# Minibinder mutations against a Stenotrophomonas DUF6984 protein

The target is a DUF6984 domain-containing protein from Stenotrophomonas.

Target sequence: MRDITGLERLLIEGVASRLAPLEASGLTADLERAVVADDAVQGARVVFAIAGYERPSCKGPHSYPVEIRLSDADGAELTAVLYADENNRLYELEIIRWGEGLPLAPDASSARFY

Starting minibinder: MLKIVKAKKSRSPHGRVIGKLESGTVVEAINMPDDFDPNDPEDIELLEQAVLNDPEYRRRYLQ

Computed backbone of the complex, before any changes:
Amino acid sequence: MRDITGLERLLIEGVASRLAPLEASGLTADLERAVVADDAVQGARVVFAIAGYERPSCKGPHSYPVEIRLSDADGAELTAVLYADENNRLYELEIIRWGEGLPLAPDASSARFY
Amino acid sequence: MLKIVKAKKSRSPHGRVIGKLESGTVVEAINMPDDFDPNDPEDIELLEQAVLNDPEYRRRYLQ
């Protein structure tokens, strides 16, 4: 397990800032207790663990209703998607590079939330 | 009318594929075939139908 990065925190906080108050509070609380449990793709897809929460086997995560757009270091278009589990608890962040390959170095300052 | 102009297989174990609409909006579906090919128009149509039939997409965009 590892600590969440500054980029991961920024993206999750950005999503929370666009949610309705109850959903925002839930996500913020989960973020404060989150660590990364699975990072097999160098941060391109991470699964979180939440202290004090025994996550059931997740068969169908669903995205938070906030779209994240950002740029890679070389200017390529990136999309990030934040997912909740079936109990609406913070589950997964995936960063998609539109084009070939994995994200190189996502530019945190380029992040926009819709 | 839903039209997906790009798609990419997710690295998720849920068979997820992520699509981008002409508008720039991002959509997804799970349980897509393991051999999904984003460059195959028939597979793009499969993704479009999966997205249109997803209750979450319908709730967000179709009321």

All structures and binding effects here are a prediction model's educated guesses, not measurements.

## The binder's strands and neighboring loop

Step 1 is S12G+E28Q. The binder's S12, in a loop, rests against target R45, and E28, on the third strand, hydrogen-bonds to target S63. The pair is predicted to be tolerated, without gain, and is not kept. G12 only grazes R45, while Q28 holds S63 and adds contact and a hydrogen bond with target Y83.

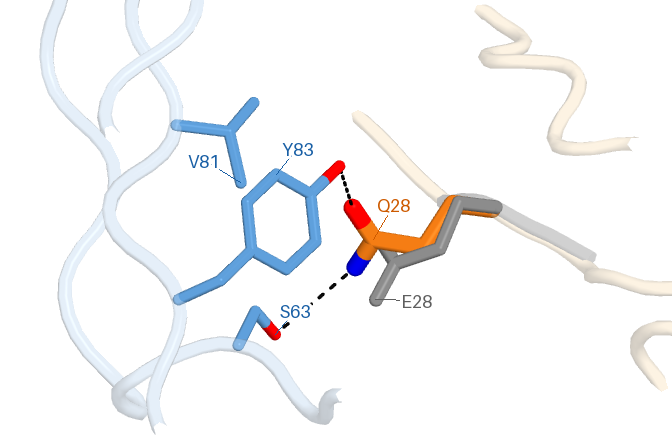
E28Q near target S63, V81 and Y83, with the old side chain gray, the new one orange and target residues blue. Throughout, dashed lines are the polar contacts of just the one model drawn; only those that persist from model to model count as bonds in the text.

Step 2 is I18Y+S23E. I18, on the second strand, lies against target I96 and W98, while S23 skims target R69. Computed binding goes up, and this design becomes the parent. Y18 keeps the old contacts, extends to target V81 and E94, and hydrogen-bonds to target Y83 and E94. A ring tipped with a hydroxyl plausibly suits this greasy patch with its polar rim. E23 remains peripheral, though neither mutation is tested alone.

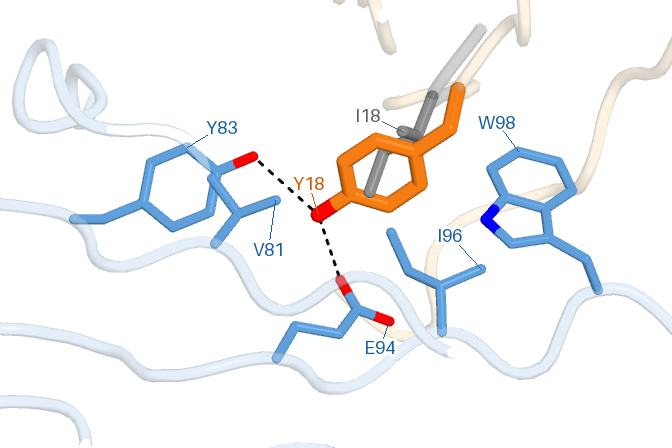
I18Y with target V81, Y83, E94, I96 and W98.

Step 3, K20R, changes a second-strand lysine that forms a salt bridge with target E77 and leans on target W98. Computed binding holds steady, and the parent stays. Arginine makes the same contacts, so either long, positive side chain seems to serve.

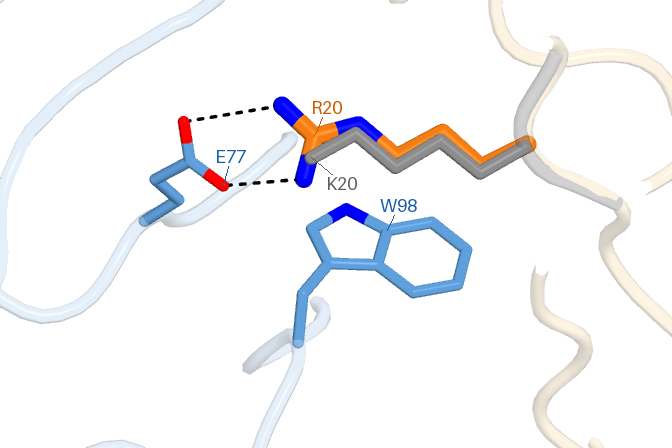
K20R beside target E77 and W98.

Step 4 is P13A+V26E. P13 brushes target R45. V26, on the third strand, touches target T79 and W98 and makes a backbone hydrogen bond to target E67. The variant underperforms badly in silico and is dropped. A13 meets target Y83, and E26 gains a salt bridge to target R69 and a hydrogen bond to T79, but loses the backbone bond. Disturbed strand pairing, or a loop loosened without proline, may outweigh the gains.

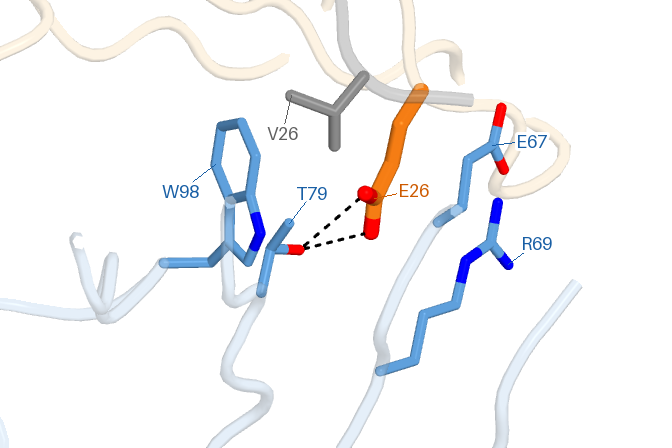
V26E among target E67, R69, T79 and W98.

Step 5 tries S12G alone, replacing the serine against target R45. The design is more likely to bind, by the model, and becomes the parent. G12 hardly meets target R45 or E94, so contacts do not explain the gain. Glycine may ease the loop's turn, although no benefit showed in step 1, with another parent and an accompanying mutation.

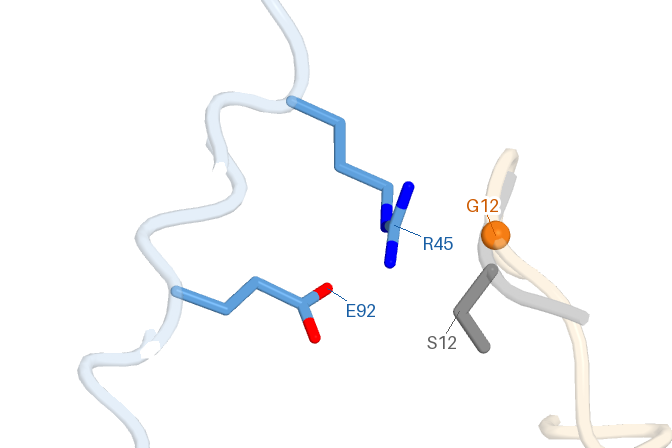
S12G near target R45 and E92.

## Around the target's R45, Y83 and E94

Step 6 is R16V+G24E. The binder's loop residue R16 forms salt bridges with target E92 and E94 and lies against target Y83, hydrogen-bonding to it, despite the like charge of target R45 nearby. G24 makes a backbone hydrogen bond to target R69. Computed binding falls sharply, and the parent stands. V16 scarcely reaches Y83, while E24 trades the backbone bond for a salt bridge with R69 and sits near the negative target E77. Either change could be costly.

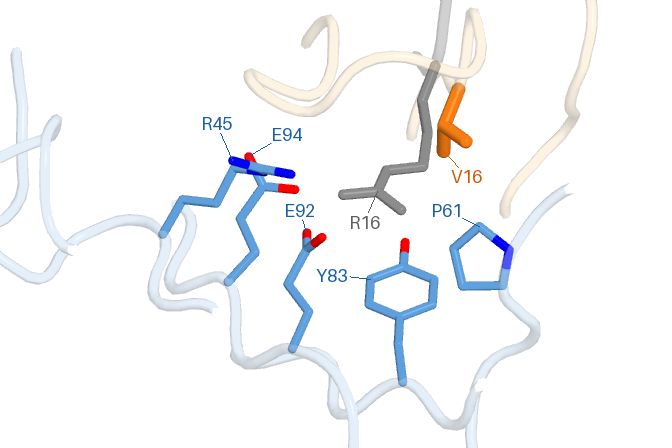
R16V with target R45, P61, Y83, E92 and E94.

Step 7, R16A+R60L, replaces the same arginine along with R60, which reaches from the second helix to hydrogen-bond with target S63 and touch target P65. The pair is predicted to be very damaging and is discarded. A16 makes no salt bridges, and L60 finds no stable partner. Both sites lose polar contacts, so the blame cannot be divided.

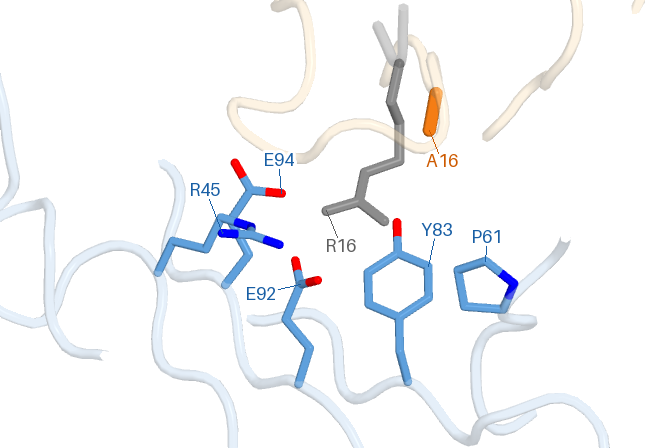
R16A with target R45, P61, Y83, E92 and E94.

Step 8 is G12E+T25R. G12 is only just in reach of target R45 and E94, as T25 is of target E67 and R69. The variant underperforms in silico and is set aside. E12 lies against R45 without a salt bridge, R25 stays marginal, and binder H14 loses target K59 and P61. A shifted loop may be responsible.

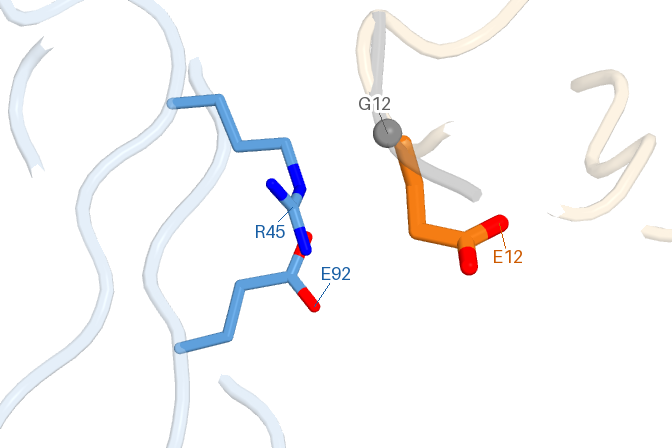
G12E near target R45 and E92.

Step 9 is Y18F+V26I. Y18 covers target V81, E94 and I96 and hydrogen-bonds to target Y83 and E94, while V26 lies against target E67, T79 and W98. By the model, binding becomes much less likely, so the parent remains. F18 keeps the packing but not the hydrogen bonds, and binder R16 loses its bridge to E94. The missing hydroxyl is a plausible cause, though the bulkier I26, which keeps its backbone bond but no longer packs against E67, may contribute.

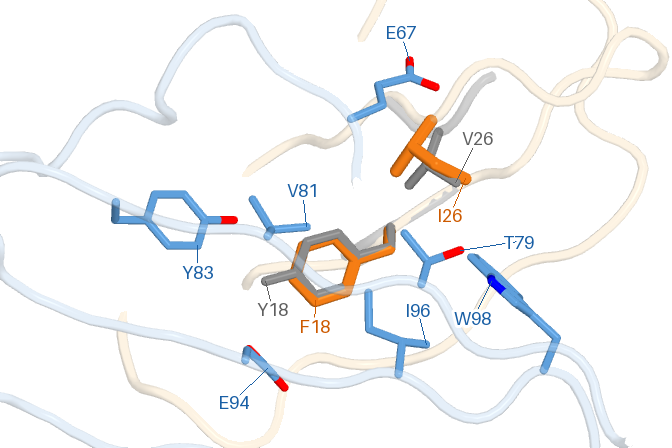
Y18F+V26I with target E67, T79, V81, Y83, E94, I96 and W98.

Step 10, R11L, alters a loop residue that touches target V41 and L102 and makes a backbone hydrogen bond to target E94. Computed binding drops steeply, and the variant is rejected. The model cannot place this binder reliably, leaving no contacts from which to infer a cause.

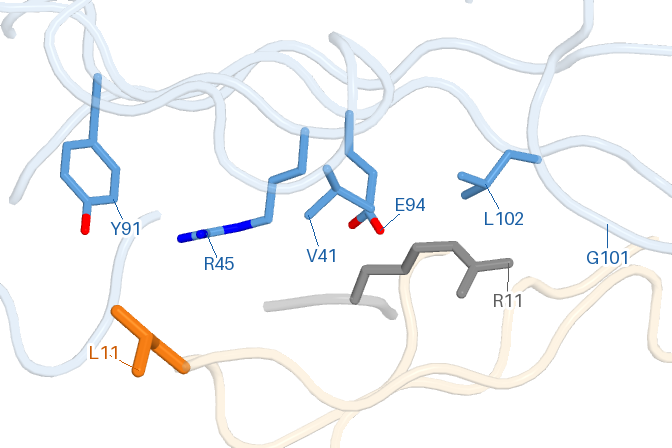
R11L overlaid on the parent's pose, with target V41, R45, E94 and L102.

Step 11, R16W, puts a large aromatic in place of the arginine linking target Y83, E92 and E94. It is predicted to be severely damaging and is not kept. W16 still lies against Y83 but makes none of the polar links, suggesting that bulk cannot replace them.

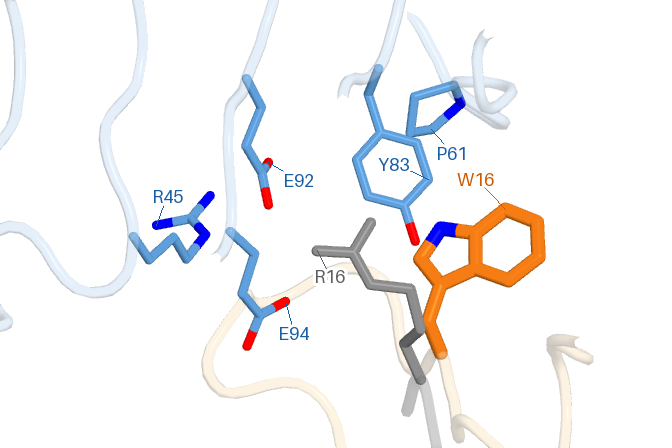
R16W with target R45, P61, Y83, E92 and E94.

Step 12, R16K, retains the positive charge facing target E92 and E94. Computed binding goes down, though less than with tryptophan, and R16 stays. K16 turns toward target P61, hydrogen-bonding to its backbone, and touches Y83 without forming the salt bridges. Arginine's broad, flat tip is probably what lets it engage the glutamates and tyrosine together.

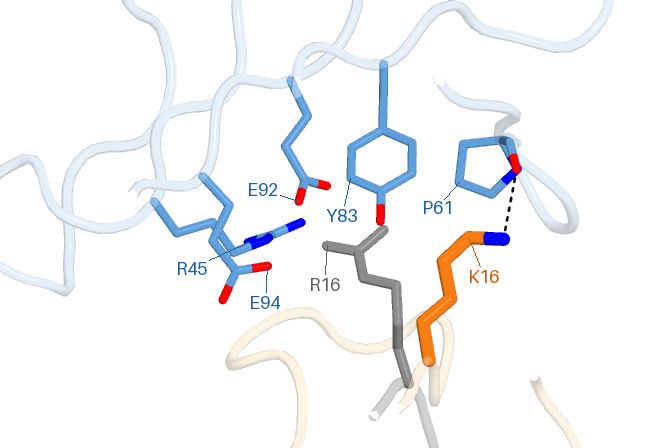
K16 and the original arginine in R16K, with target R45, P61, Y83, E92 and E94.

Step 13 is R11L+E28Q. R11 touches target V41 and L102, and in this parent E28 rests on target Y83 and hydrogen-bonds to it. The combination outperforms the parent in silico and replaces it. L11 keeps the backbone bond to target E94 and nestles among target V41, A44, R45 and L102, a largely nonpolar site. Q28 keeps the Y83 contacts, and binder E56 gains hydrogen bonds to target S63. Since R11L alone fared so poorly, leucine's value appears to depend on Q28, for reasons the contacts leave unclear.

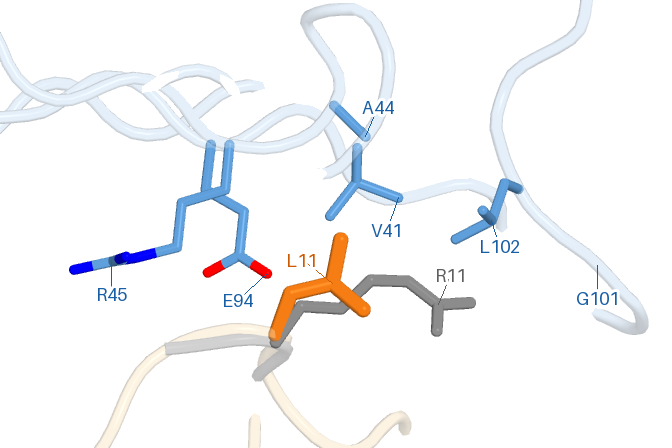
R11L among target V41, A44, R45, E94 and L102.

## The edges of the binder's sheet and its second helix

Step 14 is K8I+R60W. K8, on the first strand, lies along target I96 and W98 and hydrogen-bonds to the backbone of target R97, G99 and G101. R60 engages target S63 and P65. The design is less likely to bind, by the model, and is dropped. I8 and W60 preserve the packing but lose the hydrogen bonds, suggesting that a polar tip matters at one or both sites.

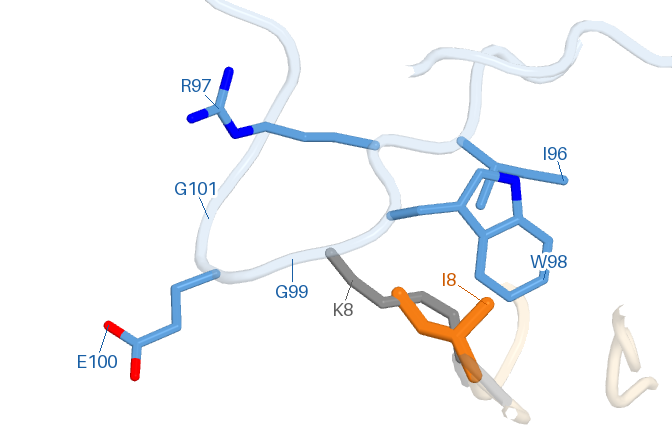
K8I beside the target stretch from I96 to G101.

Step 15 is G19M+R60V. G19, on the second strand, grazes target W98, while R60 holds target S63 and P65. The variant falls far below the parent in silico and is discarded. M19 adds no real contact, V60 has no lasting one, and binder E56 loses S63. The helix may lose its anchorage, or methionine may crowd the binder's own fold.

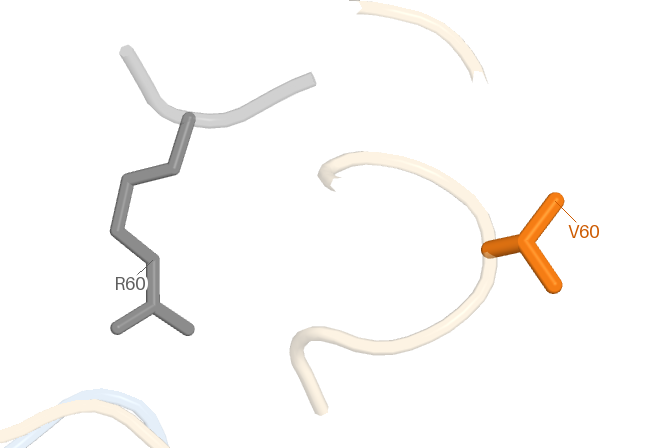
R60V with the parent binder overlaid on the new pose and no target residue near enough to draw.

Step 16 is K6M+G24S. K6, on the first strand, rests on target W98, and G24 bonds through its backbone to target R69. Computed binding goes down heavily, and the parent is retained. M6 still meets W98, but S24 disengages, and binder V26 loses its backbone bond to target E67. Strand pairing may need glycine at 24, though K6M could share the blame.

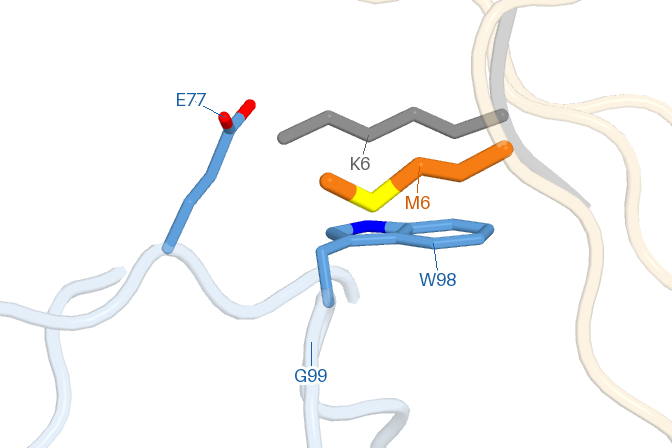
K6M near target E77, W98 and G99.

Step 17, V26A, trims the side chain lying against target E67, T79 and W98. The change is predicted to be tolerated but is not adopted. A26 keeps T79 and the backbone bond to E67, which may matter more than valine's extra surface. Binder R16 also loses its bridge to target E94, so that loss alone need not be costly.

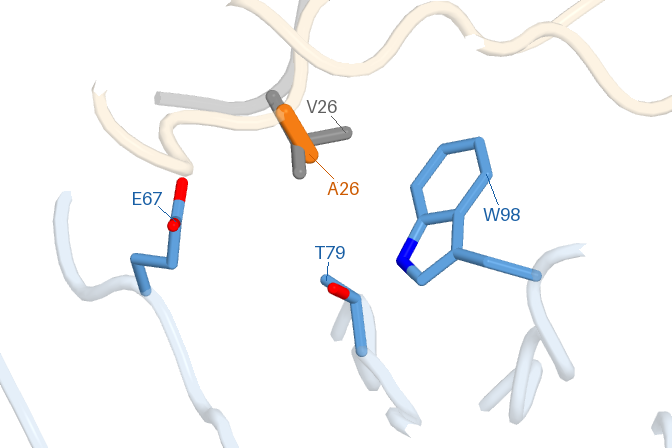
V26A with target E67, T79 and W98.

Step 18, E56Q, removes the charge from a second-helix residue that touches target H62 and hydrogen-bonds to target S63. Computed binding is about level, and the parent stays. Q56 loses H62 but keeps the bonds to S63, so the charge seems dispensable.

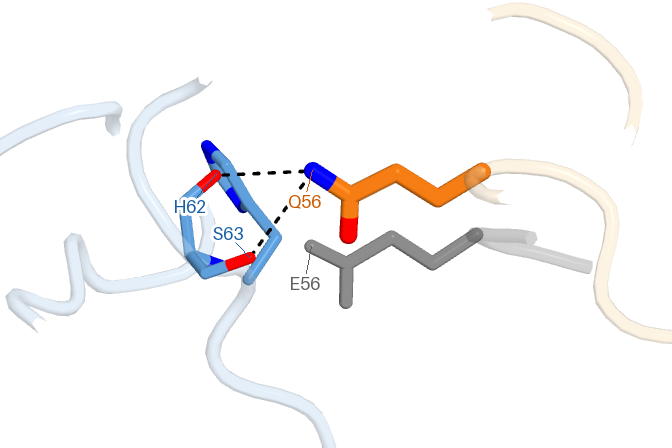
E56Q beside target H62 and S63.

Step 19, K20G, removes the side chain that pairs with target E77 and leans on target W98. The design is far less likely to bind, by the model, and is rejected. No trustworthy pose emerges. Glycine cannot make the contacts that lysine and arginine share, and it may also weaken the strand.

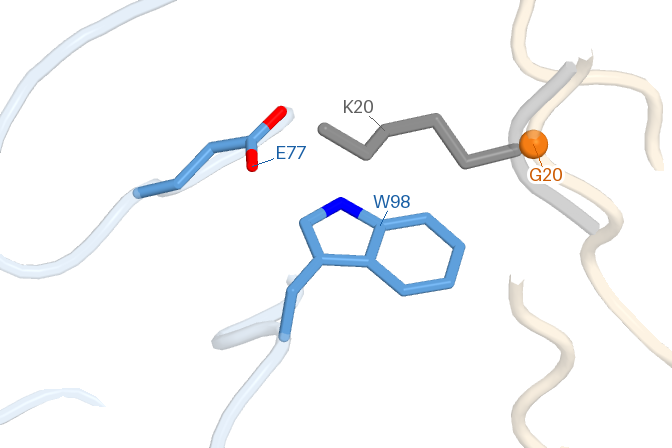
K20G beside target E77 and W98.

## What the target wants from a binder

The best design is the parent from step 13, carrying R11L+S12G+I18Y+S23E+E28Q. Its computed binding is far above that of the starting design, and its interface is modelled with confidence.

Final minibinder: MLKIVKAKKSLGPHGRVYGKLEEGTVVQAINMPDDFDPNDPEDIELLEQAVLNDPEYRRRYLQ

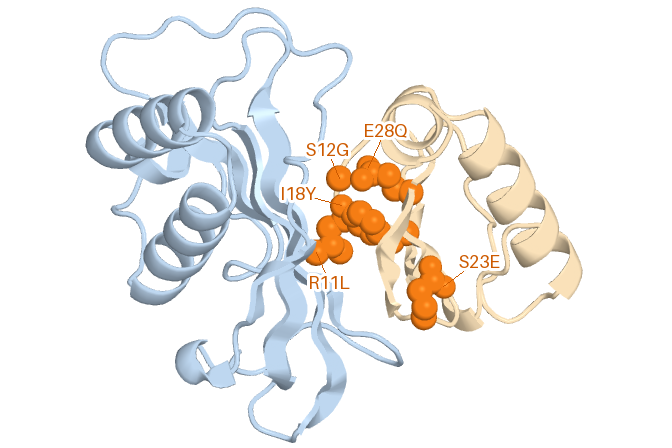
The final complex, with the target pale blue, the binder pale orange and side chains that differ from the start as orange spheres.

The predictions favor arginine at binder position 16, facing target Y83, E92 and E94, and a long, positive side chain at 20, facing target E77 and W98. Single mutations support both. They also favor glycine at 12, and leucine at 11 against target V41, A44 and L102, but only together with glutamine at 28.

Paired mutations suggest, less firmly, keeping tyrosine at binder position 18 for both ring and hydroxyl, lysine at 8 for the target backbone around G99, glycine at 24 opposite target R69, and arginine at 60 for target S63. Binder position 26 accepts valine or alanine, and 56 accepts glutamate or glutamine.

The predictions argue against replacing long, hydrogen-bonding side chains with nonpolar ones where they meet polar target groups. They also disfavor the designs that gain a salt bridge to target R69 while losing a backbone bond along the binder's third strand.